# A nanobody against a halobacterial nucleotidyltransferase

The starting design is a 124-residue nanobody (VHH) that sits against a nucleotidyltransferase from Halobacteria, mainly through its third binding loop, CDR3.

Target sequence: MALESRYLAVVRTLTERLPEHLEWALTGSTAFALQGVPVEPNDVDVQTTEDGAYGIADRFPESVVDPVPFEEGDRIRSHFGALERRGVRVEIMGAVQKRDADGTWELPVDVAAHRTFAMADGTRVPVLSLEYEAKAYERLGRSERAKLLCEYAETDSA

Starting design: EVQLLESGGGEVQPGGSLRLSCAASGFTVSTRNVSWYRQAPGKQREWVSIIKYDGRIEYAESVKGRFTISRDNAKNTLYLQMSSLRAEDTAVYYCARALPSLYFDPNDLGFFYWGQGTLVTVKP

Predicted complex (target, then binder):
């Protein structure tokens, strides 16, 4: 799947500058496109650990447009921040938790357990697996997106 | 602590105008997606307008051409200029800030911080 050059440049910069021991992965439309899902990327989204979110922000201090605070809404909470590079917004969600319908917060995402790798123009890029993402979207009640991701997860496994 | 405080509601005659304000604290209005919603008596809360972090603006079809969303970054305040008001515009108007844009869906109300609302009444 070909991405616009500015998205590829941002993704390459992340993979080159972030140390391998920092647990992170792309999520969202850019990650889906890298895994062959026919969607159009509109930004870059990163899930990581709590320490990872602050570590990413510290490595790109000139790019921070939204500092990383802990932020809790009704249905989602995380250490959330944002960068901007080459006109591309990079959203960072550290230790993200979603709230189940019964009001219970799930455990923070285990990024290392659920990530796999996709190739982007010769670069090995960590992405959350389509199997994990399909389940996550189903839990959010986003059944159309979940069905799409599940369809392409099965194609990759074949 | 994130707070959104709406003001400017009131009674108005049909065809009249009102300007709603939403004073924000605990975050910077210009770096987040911020929006207006409204809830008429007996109806579900519905999306009215959004201004996104990159400056893009969208309106619901029912208000397009009559309502204008804007922000004043120096005052950290979101505005809704309403004109040509009609009886069906009677509602409590809410200021809302989106959580991560990844999960943005104007119909998923659980992914927003909400203000307390301000009542707009258009007299018959």
């Amino acid at each position: 799947m070909a991405l616009e050059s500015r998205y590829l440049a941002v993704v390459r910069t992340l993979t080159e500058r972030l140390p391998e021991h920092l647990e992170w992965a792309l999520t969202g439309s850019t990650a889906f496109a890298l895994q062959g899902v026919p969607v159009e990327p509109n930004d870059v989204d990163v899930q990581t650990t709590e320490d990872g979110a602050y570590g990413i922000a510290d490595r790109f201090p000139e790019s921070v447009v939204d500092p990383v605070p802990f932020e809790e809404g009704d249905r989602i909470r995380s250490h959330f921040g944002a960068l901007e590079r080459r006109g591309v917004r990079v959203e960072i969600m550290g230790a993200v938790q979603k709230r189940d319908a019964d009001g219970t917060w799930e455990l923070p995402v285990d990024v290392a357990a659920h990530r796999t790798f996709a190739m982007a123009d010769g670069t090995r890029v960590p992405v959350l697996s389509l199997e994990y993402e399909a389940k996550a979207y189903e839990r959010l009640g986003r059944s159309e997106r979940a069905k799409l991701l599940c369809e392409y997860a099965e194609t990759d496994s074949a | 602590e994130v707070q959104l405080l709406e003001s400017g509601g009131g009674e108005v005659q049909p065809g009249g105008s009102l300007r709603l304000s939403c004073a924000a604290s605990g975050f910077t209005v210009s770096t987040r997606n911020v929006s207006w919603y409204r809830q008429a008596p007996g109806k579900q809360r519905e999306w009215v307008s959004i201004i996104k972090y990159d400056g893009r603006i969208e309106y619901a079809e029912s208000v397009k051409g009559r309502f204008t969303i804007s922000r004043d970054n120096a005052k950290n305040t979101l505005y809704l200029q309403m004109s040509s008001l009609r009886a069906e515009d009677t509602a409590v108007y809410y200021c809302a800030r989106a959580l991560p844009s990844l999960y943005f869906d104007p119909n998923d109300l659980g992914f927003f911080y909400w203000g307390q609302g301000t009542l707009v009444t258009v007299k018959p």

Numbering is sequential along each chain and follows no antibody scheme. In the binder's CDR3, Leu99, Pro100, Leu102, Tyr103 and Phe111 cover a target patch that includes Ile76, Phe80, Met93 and Leu140. Charged residues surround this patch: binder Arg32 and Arg97 pair with target Glu71, and binder Asp108 with target Arg75 and Arg142. All structures and outcomes here are computed predictions, not measurements, and real binding may differ.

Each step makes one or two replacements in the working design, the best binder so far.

## The center of CDR3

The first step, Leu99Asn, replaces a leucine that rests against target Glu71, Gly73 and Ile76. With it in place, the binder is predicted to bind about as well as before, and leucine stays.

The asparagine only grazes target Glu71 and Ile76. Since so much contact can go at no evident cost, leucine probably contributes little here.

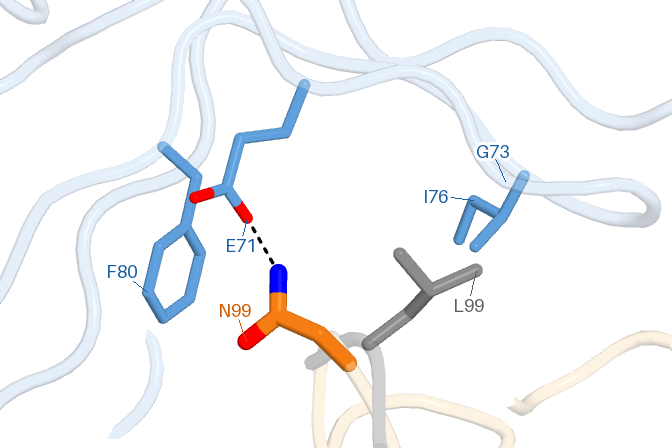
Leu99Asn beside target Glu71, Gly73, Ile76 and Phe80, with the old side chain in gray, the new one in orange and target residues in blue. Only one of the repeated predictions is pictured each time, with dashes for its possible hydrogen bonds; some don't hold up in repeat predictions, and the text doesn't count them.

Leu102Trp enlarges a side chain that lies against target Asp45 and Met93. Its computed effect on binding is unfavorable, so leucine is retained.

Tryptophan keeps both contacts, reaches target Thr27 and Gln47, and makes a backbone hydrogen bond to target Tyr137. These added contacts do not explain the loss, although the large ring may be awkward to accommodate among polar groups.

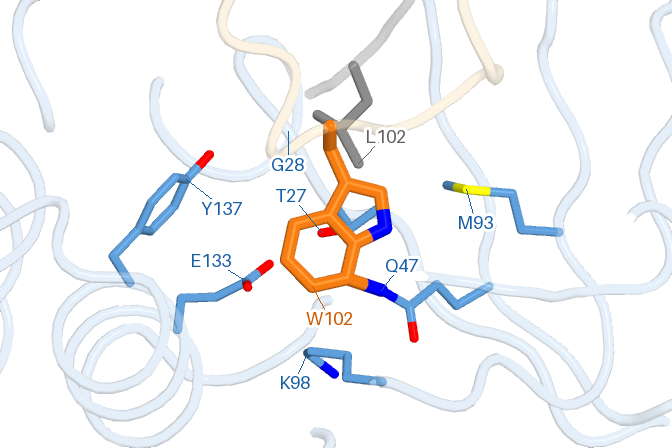
Leu102Trp with target residues including Thr27, Gln47, Met93 and Tyr137.

Pro100Ser exchanges a proline that touches target Phe80 and Met93. The prediction suggests better binding, and Ser100 enters the working design.

Serine stays against target Phe80 and trades the Met93 contact for a hydrogen bond to target Glu91. Farther along the loop, binder Asp105 gains a salt bridge to target Arg142. The new bonds may help, as may freeing the backbone from the constraint of the proline ring.

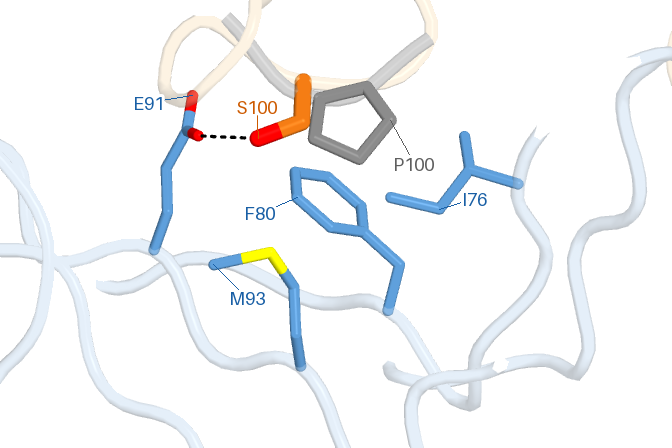
Pro100Ser with target Ile76, Phe80, Glu91 and Met93.

## The charged border

Arg32Glu/Ser101Glu alters two loops. In CDR1, Arg32 lies against target Phe80 and forms salt bridges with target Asp66 and Glu71, while in CDR3, Ser101 hydrogen-bonds to target Asp43 and Glu91. The pair is expected to lower affinity sharply and is set aside.

The variant cannot be placed reliably on the target, so its contacts are unknown. Both glutamates would bring negative charge to acidic sites, which makes repulsion a likely cause, but their shares cannot be separated.

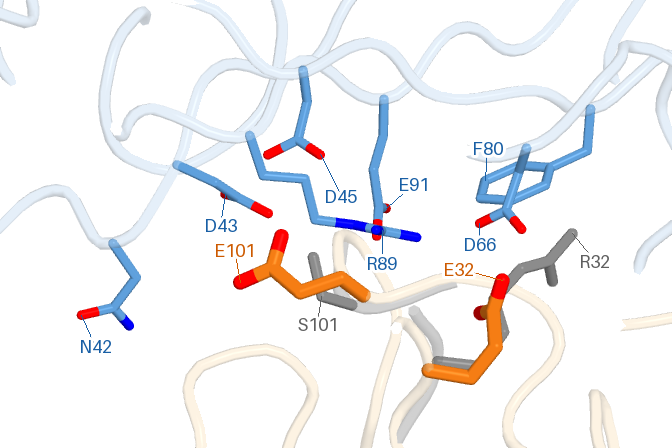
Arg32Glu/Ser101Glu laid onto the working design's pose, with target residues including Asp43, Asp66, Phe80 and Glu91.

Ser101Asp/Gly110Phe replaces the same serine, together with a glycine whose backbone bonds to that of target Asp74 and Arg75. The modelled interface is likely worse than that of the working design, and neither replacement is kept.

Asp101 gains a salt bridge to target Arg89 but sits close to the like charges of target Asp43 and Glu91. Phe110 leans on target Asp74 and Arg75 without the backbone bonds. Repulsion, the change at the glycine, or both could be responsible.

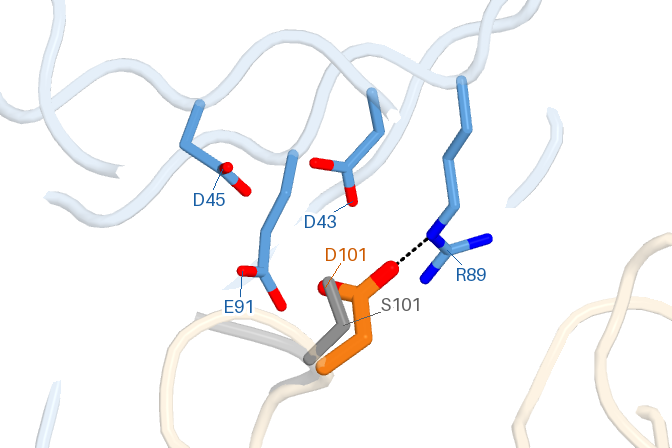
Ser101Asp with target Asp43, Asp45, Arg89 and Glu91.

Ser100Arg puts a long, positive side chain where serine touches target Phe80 and bonds to target Glu91. With arginine there, predicted binding is about the same, so serine stays.

Arginine forms a salt bridge with target Glu71, hydrogen-bonds to target Ser78 and lies along target Ile76 and Phe80. The serine's hydrogen bond disappears, as does the backbone bond from binder Gly110 to target Arg75. Gains and losses may roughly cancel.

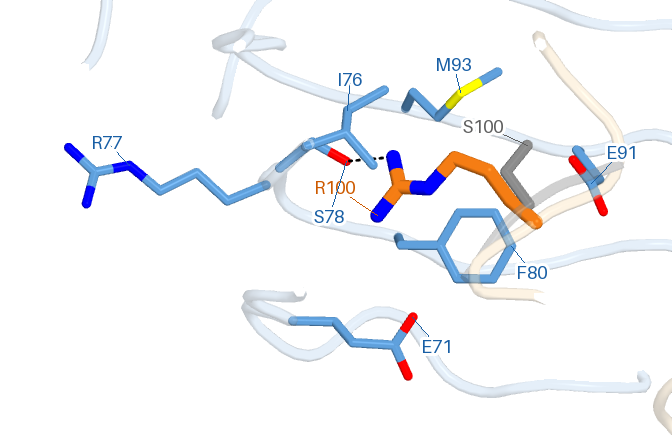
Ser100Arg with target residues including Glu71, Ser78, Phe80 and Glu91.

Thr31Val, in CDR1, removes a hydroxyl that hydrogen-bonds to target Asp66. Its computed effect on binding is neutral, and threonine remains.

Valine has nearly the same shape, rests against target Asp66 and preserves the backbone bond to target Arg89. The hydroxyl seems dispensable, perhaps because water can satisfy the aspartate equally well.

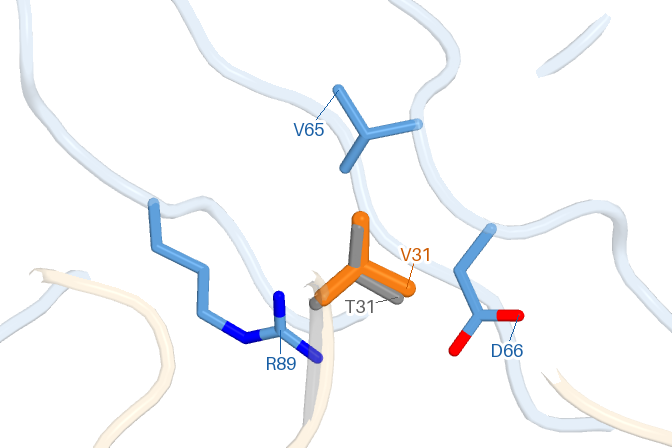
Thr31Val with target Val65, Asp66 and Arg89.

## Around the target's arginines

Phe111Arg replaces a CDR3 ring that lies among target Arg75, Ile76 and Leu140. The prediction points to much poorer binding, and phenylalanine is retained.

Arginine makes only slight contact with target Ile76. Binder Asp108 also loses its salt bridge to target Arg142, and binder Gly110 its backbone bond to target Arg75. The ring probably supplies nonpolar packing that steadies its neighbors, a role ill suited to a positive charge near two target arginines.

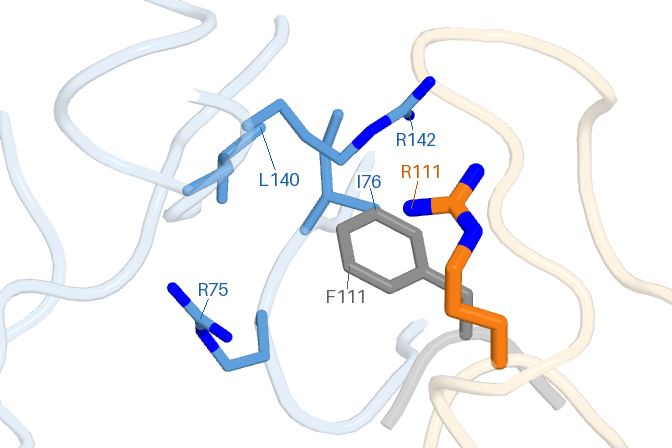
Phe111Arg with target Arg75, Ile76, Leu140 and Arg142.

Tyr53Asp/Asp108Glu changes a CDR2 tyrosine that rests on target Arg89 and lengthens the CDR3 acid that bridges target Arg75 and Arg142. Affinity is expected to fall steeply, so the pair is dropped.

Asp53 forms a salt bridge with target Arg89 but also approaches the negative charge of target Asp43. Glu108 holds target Arg75 and loses Arg142. Either replacement could account for the loss, since a charge must suit all its neighbors and sit at the proper distance from them.

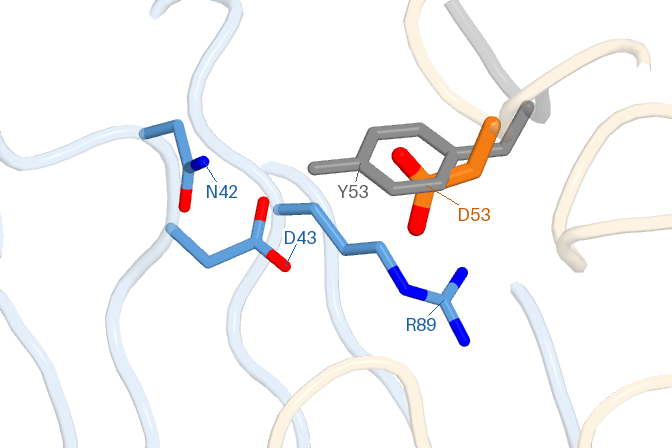
Tyr53Asp with target Asn42, Asp43 and Arg89.

Ser101Ile removes the hydroxyl that bonds to target Asp43 and Glu91. The modelled interface is likely on a par with that of the working design, which keeps serine.

Isoleucine lies against target Arg89 and Glu91 and retains the backbone bond to Glu91, to which binder Leu102 adds another. These contacts may offset the polar bonds lost here and elsewhere in the loop. The position appears to have room for a branched, uncharged side chain.

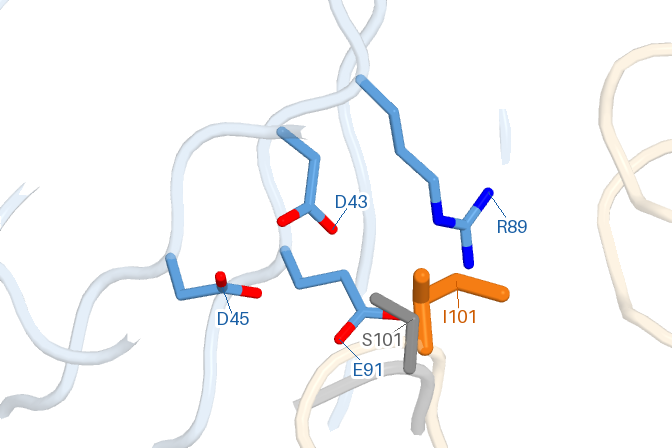
Ser101Ile with target Asp43, Asp45, Arg89 and Glu91.

## The target's strands and their connecting loops

Arg97Ser/Gly110Asn replaces a CDR3 arginine paired with target Glu71 and the glycine bonded to the backbone of target Asp74 and Arg75. With both in place, the binder is predicted to bind less well, and neither is carried forward.

Ser97 has no lasting contact with the target, and Asn110 touches target Arg75 without the backbone bonds. The missing salt bridge is a plausible cause, but the loop may also need the flexibility of glycine.

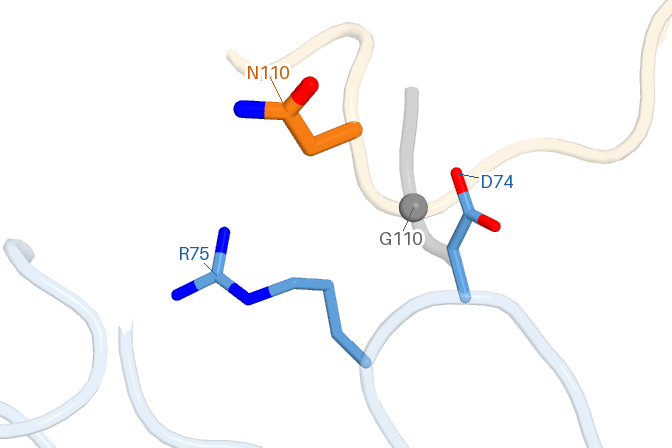
Gly110Asn with target Asp74 and Arg75.

Leu99Tyr returns to the leucine that now touches target Gly73 and Ile76. Its computed effect on binding is favorable, and Tyr99 joins Ser100 in the working design.

Tyrosine contacts target Glu71, Ile76, Arg77, Phe80 and Met93. It also hydrogen-bonds to the backbone of target Glu71 and Ser78 and to the side chain of that serine. Binder Ser100 loses its bond to target Glu91, apparently an affordable cost. Tyrosine probably fills a space that neither leucine nor asparagine can span, with a hydroxyl to meet the polar groups at its end.

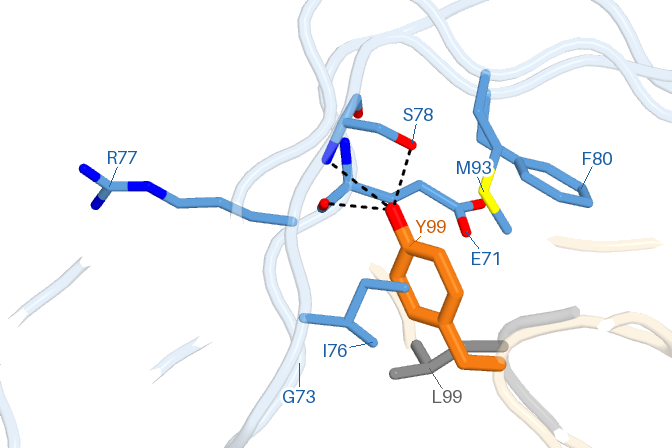
Leu99Tyr with target residues including Glu71, Ile76, Ser78 and Met93.

Asn33His/Ser101Thr changes a CDR1 residue with no persistent target contact and the serine bonded to target Asp43 and Glu91. The prediction suggests better binding, and both replacements are carried forward.

Threonine preserves the serine's hydrogen bonds and adds packing against target Glu91, while His33 still makes no consistent contact. Threonine may combine the advantages of serine and isoleucine, but it is not tested alone, and an indirect contribution from histidine remains possible.

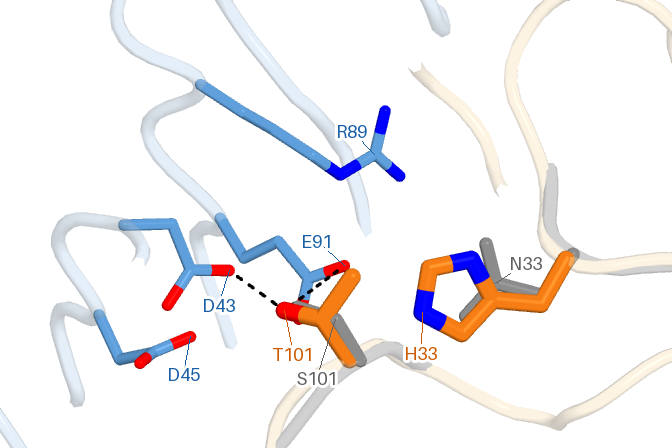
Asn33His/Ser101Thr with target Asp43, Asp45, Arg89 and Glu91.

Ser100Tyr places a second ring beside binder Tyr99, where serine touches target Phe80. It is expected to lower affinity, so serine stays.

The new tyrosine contacts target Ile76, Phe80 and Met93 and bonds to target Ser78. However, Tyr99 loses both its packing and its hydrogen bond with target Glu71. The two rings probably compete for the same space.

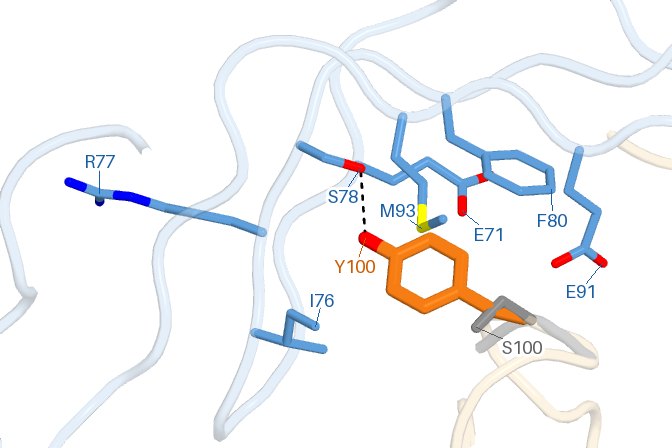
Ser100Tyr with target residues including Glu71, Ile76, Ser78 and Phe80.

## The surface around target Arg142

Asp105Gly removes a CDR3 side chain that now only brushes target Arg142. The modelled interface is likely far worse than that of the working design, and aspartate is retained.

Glycine makes no stable contact. Elsewhere, binder Arg32 loses its packing against target Asp66, binder Tyr99 its contact with target Met93, and binder Leu102 its backbone bond to target Glu91. The aspartate's faint direct contact does not explain so large a loss. It may help hold CDR3 in shape, whereas glycine would let the loop move.

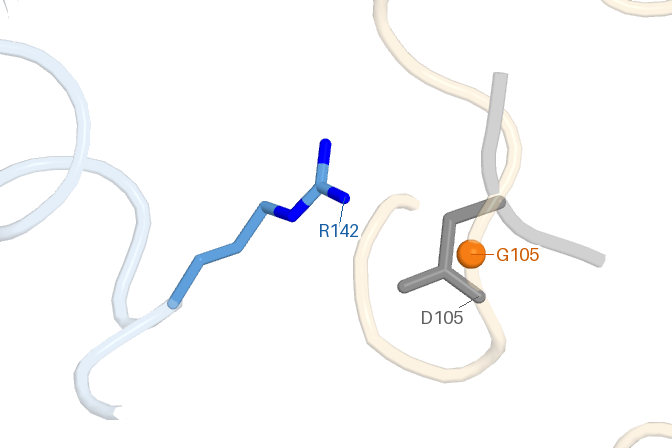
Asp105Gly with target Arg142.

Tyr103Ala/Gly110Lys truncates a tyrosine that touches target Ile76, Lys98, Tyr137 and Leu140 and hydrogen-bonds to target Gln47 and Lys98. It also replaces a glycine now in light contact with target Asp74 and Arg75. With this pair, predicted binding is much weaker, and the working design is unchanged.

No dependable arrangement of the complex emerges. Alanine would leave the tyrosine's site largely empty, and lysine would add bulk and positive charge beside target Arg75. Either could contribute.

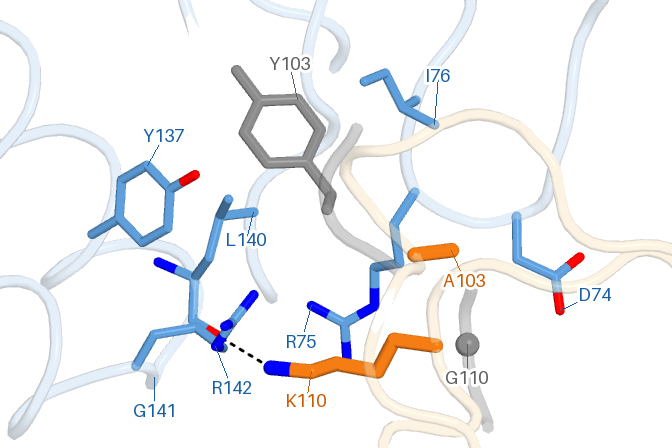
Tyr103Ala/Gly110Lys with target residues including Asp74, Arg75, Ile76, Tyr137 and Leu140.

## The whole interface

The best design of the series carries Asn33His/Leu99Tyr/Pro100Ser/Ser101Thr. It is predicted to bind far better than the starting design, and its interface is modelled with confidence.

Final design: EVQLLESGGGEVQPGGSLRLSCAASGFTVSTRHVSWYRQAPGKQREWVSIIKYDGRIEYAESVKGRFTISRDNAKNTLYLQMSSLRAEDTAVYYCARAYSTLYFDPNDLGFFYWGQGTLVTVKP

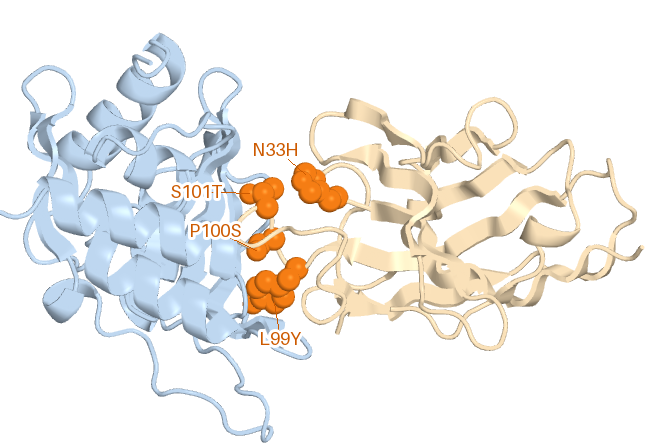
The final complex, with the target in pale blue, the binder in pale orange and the side chains that differ from the start as orange spheres.

The predictions favor a binder whose CDR3 covers the target's nonpolar patch with aromatic rings: a tyrosine at 99 that reaches target Ser78, a phenylalanine at 111 and, on the evidence of a paired replacement, a tyrosine at 103. Between them, position 100 suits serine, with arginine comparable when tested beside Leu99, and position 102 suits leucine. Position 101 accepts uncharged side chains, with threonine, accompanied by His33, in the best design. Position 31 tolerates either threonine or valine.

Around this core, the predictions favor keeping binder Asp105 despite its slight contact. Paired replacements also support, less directly, keeping binder Arg32 and Arg97 opposite the target's acids, Tyr53 and Asp108 against its arginines, and glycine at 110. They argue against acids at 32, 53 or 101, proline at 100, a second tyrosine there beside Tyr99, tryptophan at 102 and arginine at 111.